Interviewer: The target is an ankyrin repeat domain-containing protein from Actinomycetes, possibly just one domain of it: MSEPDSTSSEPVELRRRAARGDQDAIDELVELAGSRHDLDELRSFADAGSSDAVDILVELAGERGDRAELQRLAAAGSQDAADILEELDS

The starting binder is a nanobody, numbered sequentially along its chain rather than by an antibody scheme: QVQLQESGGGLVQAGGSLRLSCAASGSSGSFLLMGWYRQAPGKQREFVAISMSGSDEYAGSVKGRFTISRDNAKNTVYLQMNSLEPEDTAVYYCNVLYKLEAYWGQGTQVTVSA

Backbone model:
Amino acid sequence: MSEPDSTSSEPVELRRRAARGDQDAIDELVELAGSRHDLDELRSFADAGSSDAVDILVELAGERGDRAELQRLAAAGSQDAADILEELDS
Amino acid sequence: QVQLQESGGGLVQAGGSLRLSCAASGSSGSFLLMGWYRQAPGKQREFVAISMSGSDEYAGSVKGRFTISRDNAKNTVYLQMNSLEPEDTAVYYCNVLYKLEAYWGQGTQVTVSA
Repeated sequence: MSEPDSTSSEPVELRRRAARGDQDAIDELVELAGSRHDLDELRSFADAGSSDAVDILVELAGERGDRAELQRLAAAGSQDAADILEELDS
Repeated sequence: QVQLQESGGGLVQAGGSLRLSCAASGSSGSFLLMGWYRQAPGKQREFVAISMSGSDEYAGSVKGRFTISRDNAKNTVYLQMNSLEPEDTAVYYCNVLYKLEAYWGQGTQVTVSA
């Protein structure tokens, strides 16, 4: 059965669910932040431990050639960020 | 290991105001979400307000009367409650989302007399 497409999935409802620790809501908020390219929100989720947020940040930093962001992500343990940074420095 | 300490609850007459505070300790850095929920006797805990990424959200029943704010340097969230009604009577709980897990305070009683 397909998921309903309703206004109850609006960011407001997702934030209420995430605040209670609903992991599906957290995952959806990360995806929304990624689609909006909201770097501040993605960094907040990454700092909180979201590997999905880290992956999105690495992808966006690589697309933009943002060496400072890649350095921060590599120092935090992202091998993908380290690999991209080496490619940019070559 | 995150600990939350609520304060500011009490007894107030209808139309009055209260300011709740919740200080978080036992963590490093700021919290992703900080918020307030409440539970009246015999009812389920319900959403009141949350603050995330500089965006504040409110339950419809409190919008325009309650204001959430936070001081990230002190890891403290506040709830300014104005124009209180007897229906606002509840135990108010603060919560945070830290390392993708929710943590809750012990609650503070707010009683609004007619």

Where does it sit?

Designer: On a mostly helical site. The target offers three arginines, R15, R16 and R20, nonpolar side chains such as A19, I26, F45 and A48, and polar ones including Q23, E41 and S44. All three binder CDRs and part of the framework take part. Every structure and outcome here is a computed prediction, and real binding may differ.

Interviewer: What happens with L33->Q in CDR1 and E57->Y in CDR2?

Designer: The modelled interaction gets weaker than in the starting design. L33 lies against the target's A18 and A19, while E57 forms a salt bridge with its R15. The candidate has no reliable placement, so its contacts are unknown, but lost charge pairing or a polar group beside the alanines could be responsible.

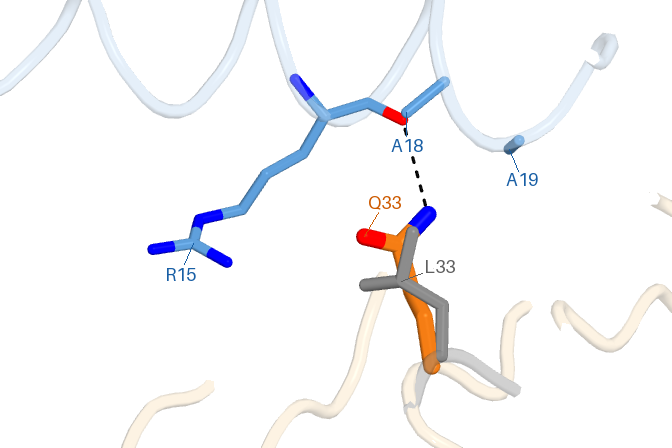
Binder replacement L33->Q near target R15, A18 and A19, with the old side chain gray, the new one orange and target residues blue. Each close-up shows one of several predicted models, with close polar atoms joined by dashes; the discussion ignores those that don't recur across predictions.

Interviewer: And I50->L in CDR2 with L100->F in CDR3?

Designer: A predicted loss. I50 touches target R15. L100 nestles against the target's I26, A48, G49 and S50, with a backbone hydrogen bond to Q23. Both replacements stay hydrophobic, so shape may be the problem, though the new pose is uncertain.

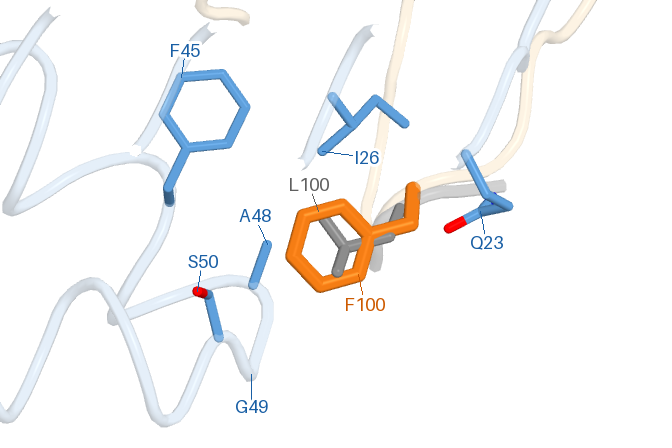
Binder L100->F with target Q23, I26, A48 and neighbours.

Interviewer: What about L32->Y in CDR1 with E57->L?

Designer: That is expected to reduce affinity. L32 rests on the target's S44, F45 and A48, where tyrosine may be too bulky, and leucine at 57 cannot form a salt bridge. No dependable pose emerges to check either idea.

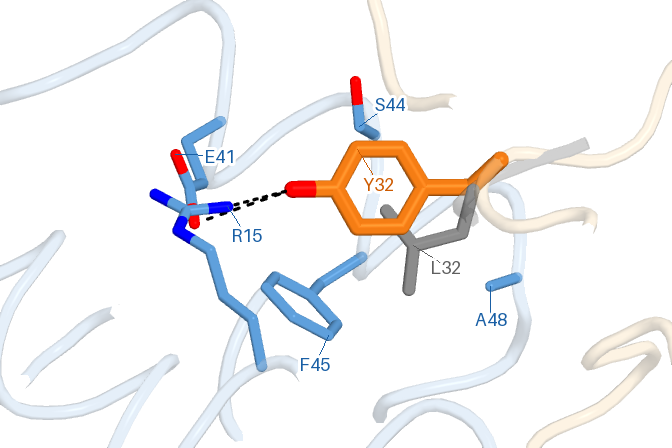
Binder L32->Y with target S44, F45 and A48.

Interviewer: How do S53->K in CDR2 and L97->F in CDR3 fare?

Designer: The modelled interaction gets much weaker. S53 only grazes target E41, and L97 meets target I26. Both new side chains are larger and might crowd the interface, but their positions are unresolved.

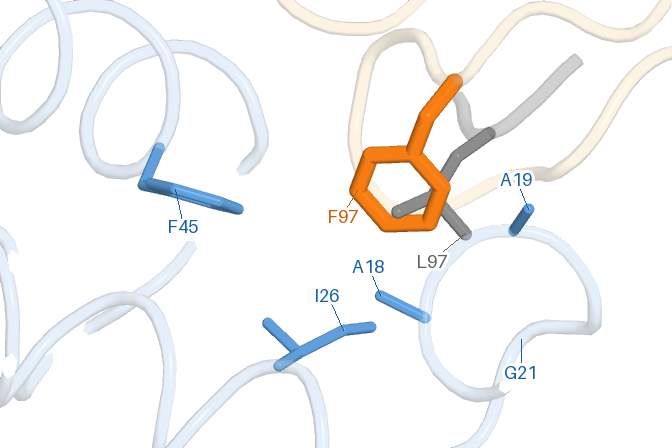
Binder L97->F with target A18, A19, I26 and F45.

Interviewer: What does L33->I do alongside G54->R in CDR2?

Designer: It brings a large predicted gain, and this becomes the working design. I33 touches the target's A18 and A19 just as leucine does. Neither glycine nor arginine at 54 makes a steady target contact here, and binder S55 loses its hydrogen bond to target R15. The contacts don't explain the improvement.

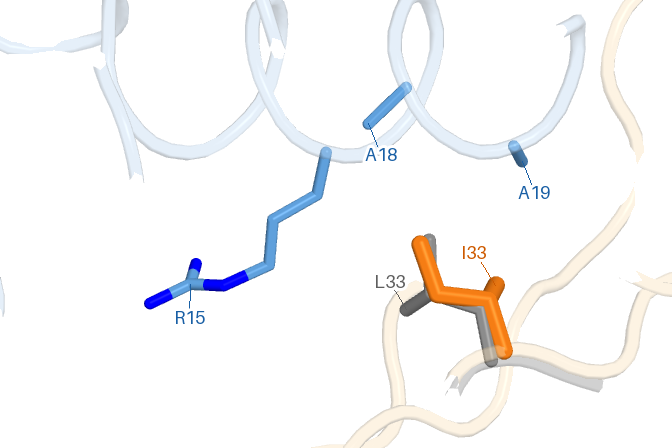
Binder L33->I with target R15, A18 and A19.

Interviewer: From there, E57->S with L100->N?

Designer: Expected affinity falls sharply, and the candidate cannot be placed with confidence. Serine removes the charge that pairs with target R15, while asparagine is polar where leucine covers target I26 and A48. Either could be costly.

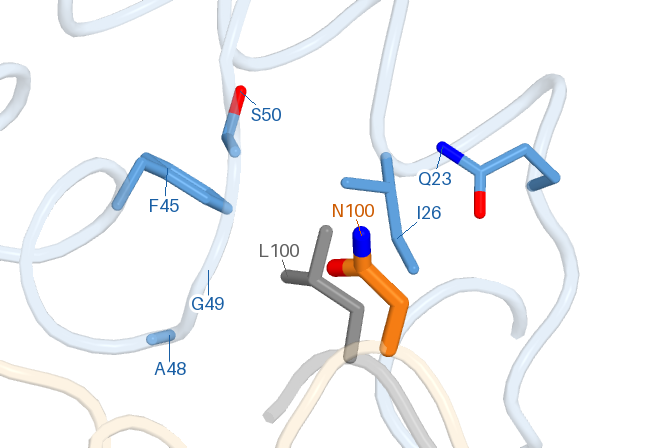
Binder L100->N with target Q23, I26, A48 and neighbours.

Interviewer: Suppose the replacements are L32->E and, in CDR2, S55->E.

Designer: The modelled interaction weakens. Unlike the unengaged serine, E55 forms a salt bridge with target R15, and a few contacts appear elsewhere. But E32 loses target S44 and leaves a charge against F45 and A48. Shielding a carboxylate from water there may cost more than the new bridge returns.

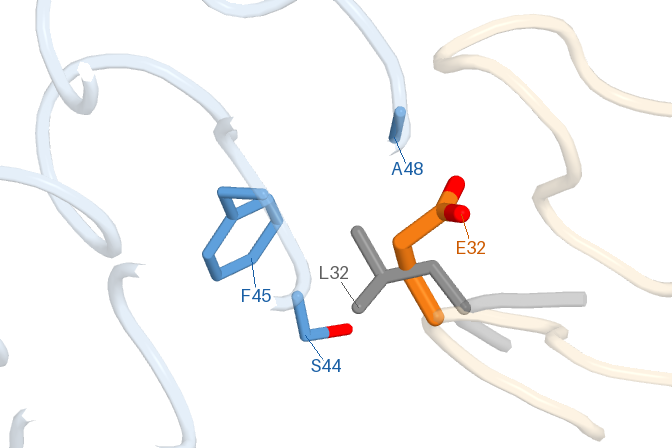
Binder L32->E with target S44, F45 and A48.

Interviewer: And L32->S with I50->E?

Designer: A large predicted loss, despite new polar bonds. S32 hydrogen-bonds to the backbone of target S44, E50 pairs with target R15, and binder S55 regains its bond to that arginine. However, position 32 no longer reaches target A48, and binder Y37 loses both its hydrogen bond to the target's R16 backbone and its contact with R20. The additions seem a poor trade for that close fit.

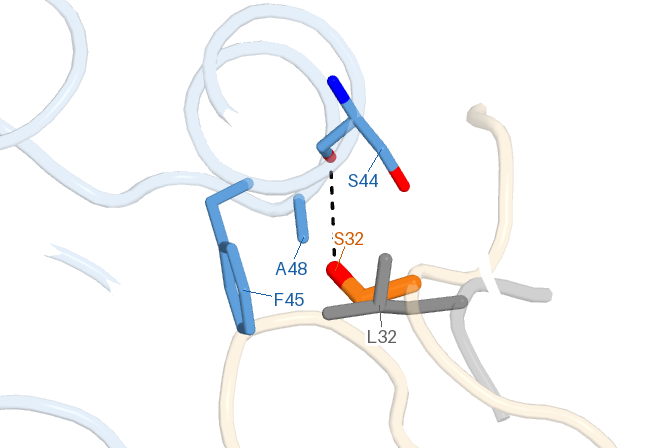
Binder L32->S with target S44, F45 and A48.

Interviewer: What comes of S55->N with E57->D?

Designer: The modelled interaction gets stronger, so both enter the working design. N55 leans on target R15, where serine has no steady contact. D57 keeps the salt bridge to R15 and the contact with target V12. The pair may fit around the arginine better, though neither can take the credit alone.

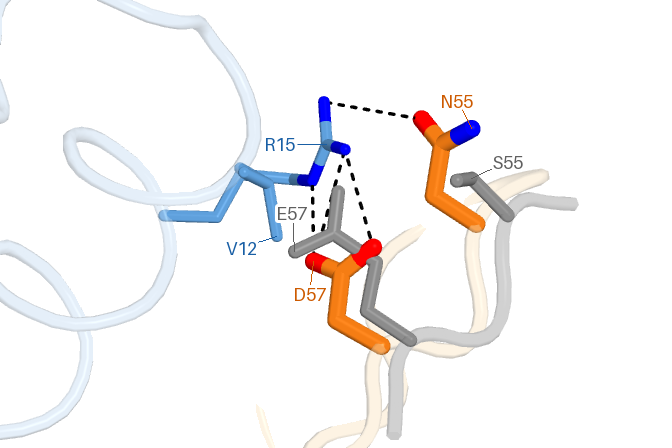
Binder E57->D and S55->N with target V12 and R15.

Interviewer: How about D57->V with N95->Q in CDR3?

Designer: That is expected to reduce affinity greatly. Valine cannot pair with target R15. N95 hydrogen-bonds to the backbone of target A19, and glutamine's extra carbon could misplace the amide. Without a trustworthy pose, both explanations are tentative.

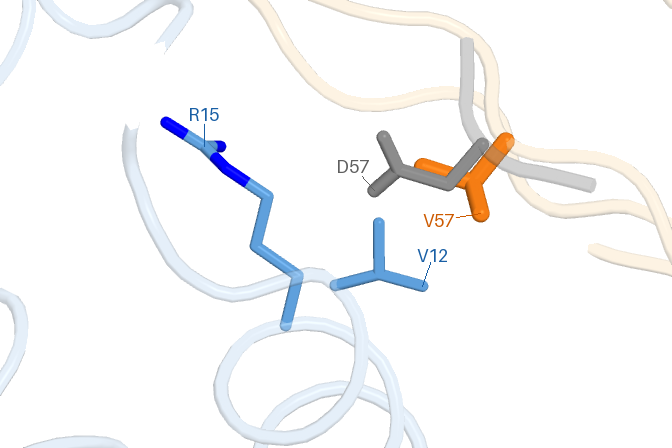
Binder D57->V with target V12 and R15.

Interviewer: And I50->F with S53->A?

Designer: The predicted loss is large. I50 touches the target's R15 and A19, whereas phenylalanine touches R15 and R16, perhaps fitting the space less well. Alanine at 53 also gives up serine's faint contacts with target E41 and S44.

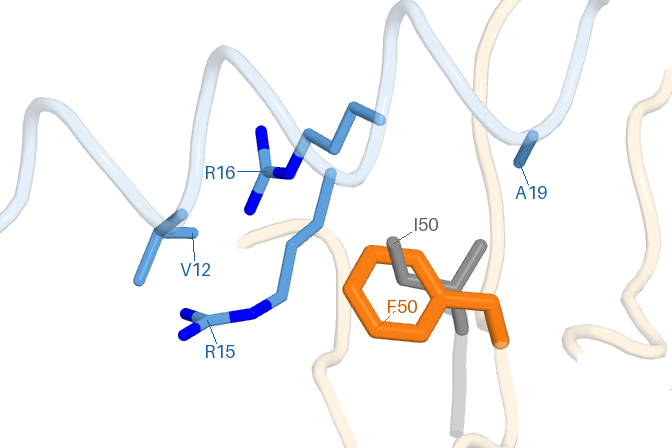
Binder I50->F with target V12, R15, R16 and A19.

Interviewer: What if R54->L accompanies L100->N?

Designer: The modelled interaction is far weaker, with no settled pose. In the current working design, R54 forms a salt bridge with target D38, which leucine cannot make. Asparagine at 100 again removes hydrophobic cover from target I26 and A48. Its presence in two heavy losses is suggestive, but it never appears alone.

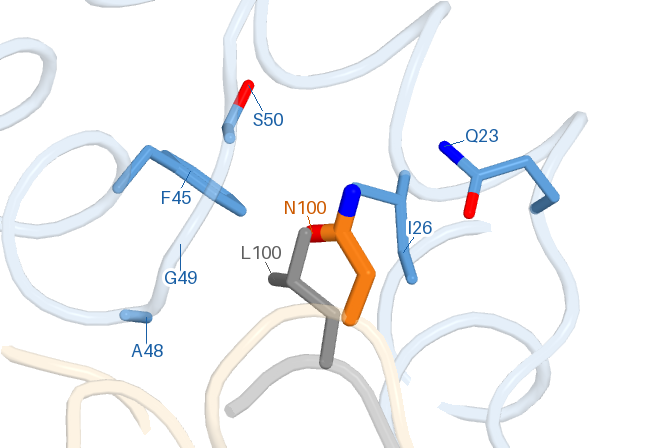
Binder L100->N with target Q23, I26, A48 and neighbours.

Interviewer: Within CDR3, what do L97->A and A102->W do?

Designer: Predicted affinity drops steeply. Shrinking L97 may leave a gap beside target I26, while tryptophan may not fit where little A102 meets target R20. The new arrangement is too uncertain to tell.

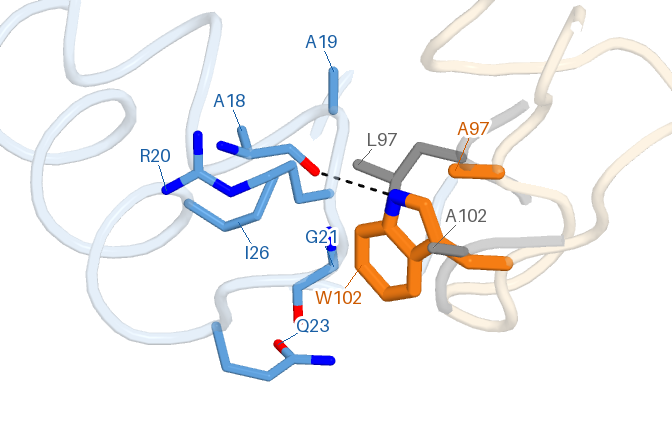
Binder A102->W and L97->A with target A19, R20 and I26.

Interviewer: And in CDR2, D57->L with A59->N?

Designer: A large predicted loss. L57 touches the target's V12 and R15, but the salt bridge is gone, and binder I50 and N55 both lose contact with R15. Position 59 stays clear of the target either way. That points toward the missing acid, although an indirect effect from 59 is possible.

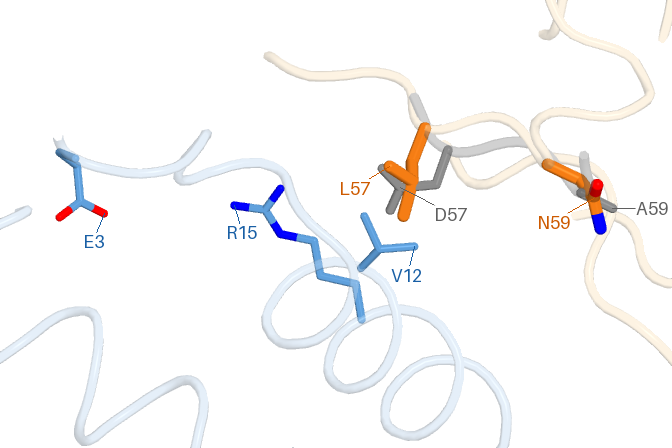
Binder D57->L and A59->N with target E3, V12 and R15.

Interviewer: What about M52->L in CDR2 with E101->Q in CDR3?

Designer: The modelled interaction gets weaker. L52 keeps methionine's contacts with target R15 and F45 and adds E41. Q101 brushes target Q23, where glutamate makes no steady contact. Nothing in those changes accounts for the loss.

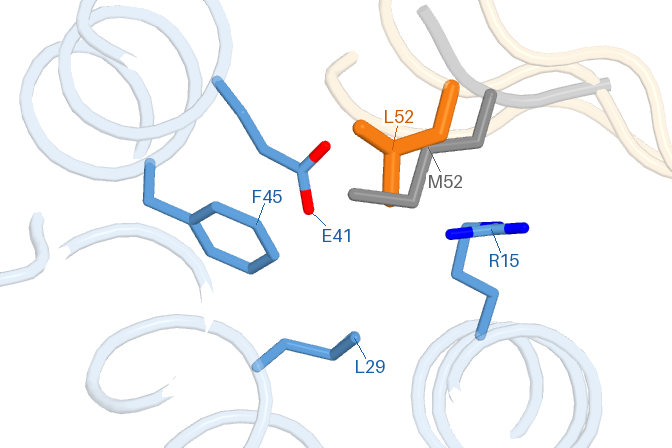
Binder M52->L with target R15, E41 and F45.

Interviewer: How does F31->I in CDR1 fare with S53->N?

Designer: It is expected to enhance affinity, and the working design takes both. N53 turns a faint contact with target S44 into a hydrogen bond, and binder M52 now meets target E41. Position 31 has no steady target contact before or after. The amide's longer reach is a plausible cause, though I31 could affect the loop's shape.

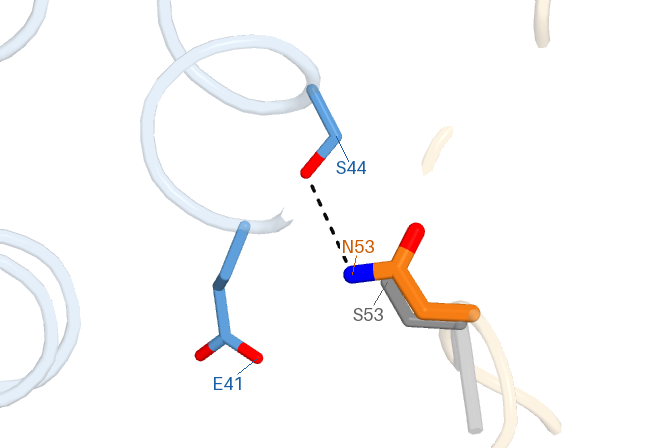
Binder S53->N with target E41 and S44.

Interviewer: Then M52->L with N53->L?

Designer: Predicted affinity is about the same, so the working design stays. L52 retains target R15 and F45 but loses E41. L53 exchanges the hydrogen bond to S44 for contacts with target D40 and E41, and binder L100 picks up target G49. These changes may offset one another, so that hydrogen bond looks dispensable.

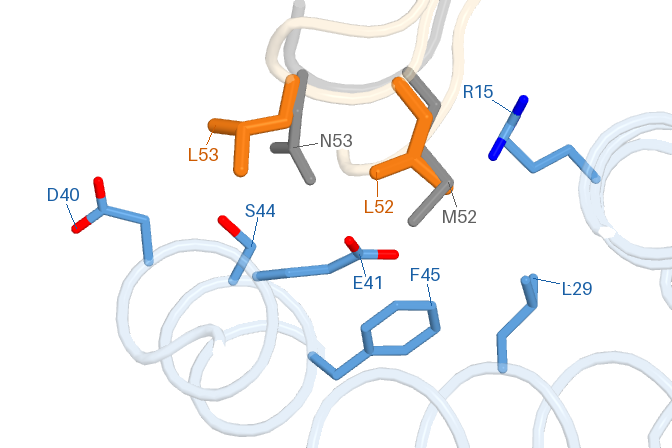
Binder M52->L and N53->L with target R15, D40, E41, S44 and F45.

Interviewer: And S30->K in CDR1 with L100->V?

Designer: The modelled interaction weakens greatly. Neither residue at 30 engages the target steadily. V100 keeps the backbone bond to target Q23 and the contact with I26, and adds a backbone bond to A48, but it loses leucine's snug contact with A48 and S50. Valine may be too short, though the lysine's share is unknown.

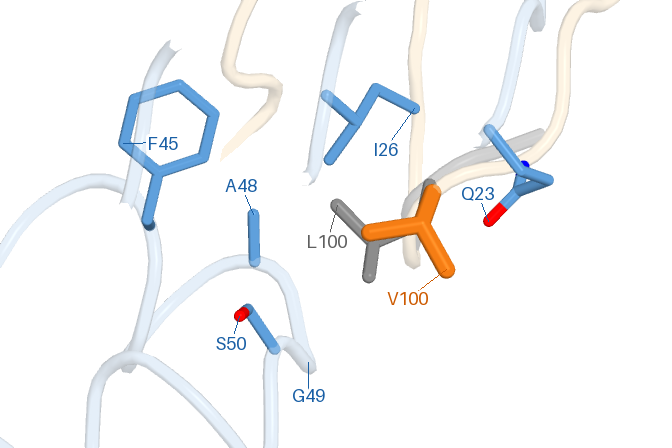
Binder L100->V with target Q23, I26, A48 and S50.

Interviewer: Which design comes out best overall?

Designer: The one carrying F31->I, L33->I, S53->N, G54->R, S55->N and E57->D. It has a confidently modelled interface and a large predicted gain over the start: QVQLQESGGGLVQAGGSLRLSCAASGSSGSILIMGWYRQAPGKQREFVAISMNRNDDYAGSVKGRFTISRDNAKNTVYLQMNSLEPEDTAVYYCNVLYKLEAYWGQGTQVTVSA

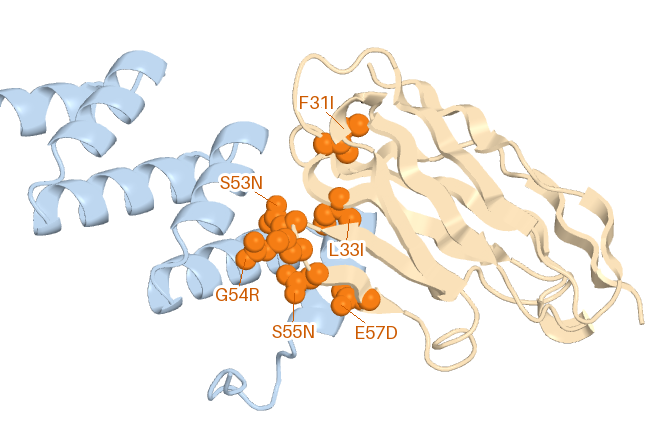
The whole final complex, with the target pale blue, the binder pale orange and the side chains that differ from the start as orange spheres.

Interviewer: So what does this target want from a binder?

Designer: Replacements come in pairs, so single-position preferences are inferences. The predictions favor an acid at binder position 57 to pair with target R15, with I50, M52 and N55 gathered around that arginine. They also favor medium-sized aliphatic side chains: L32 against target F45 and A48, I33 against A18 and A19, L97 against I26, and L100 across I26, A48 and S50.

Binder Y37 and N95 supply hydrogen bonds to the target backbone, F47 meets target R16, and small A102 joins W104 against target R20. Position 53 accommodates asparagine or, alongside L52, leucine. R54 comes with the largest predicted gain, but its bridge to target D38 is not consistently present.

The predictions argue against removing the charge at 57, putting aromatic rings at 32, 50, 97, 100 or 102, and making the leucines at 32, 97 and 100 smaller or polar. An extra salt bridge or hydrogen bond is not expected to help if it costs that close nonpolar fit.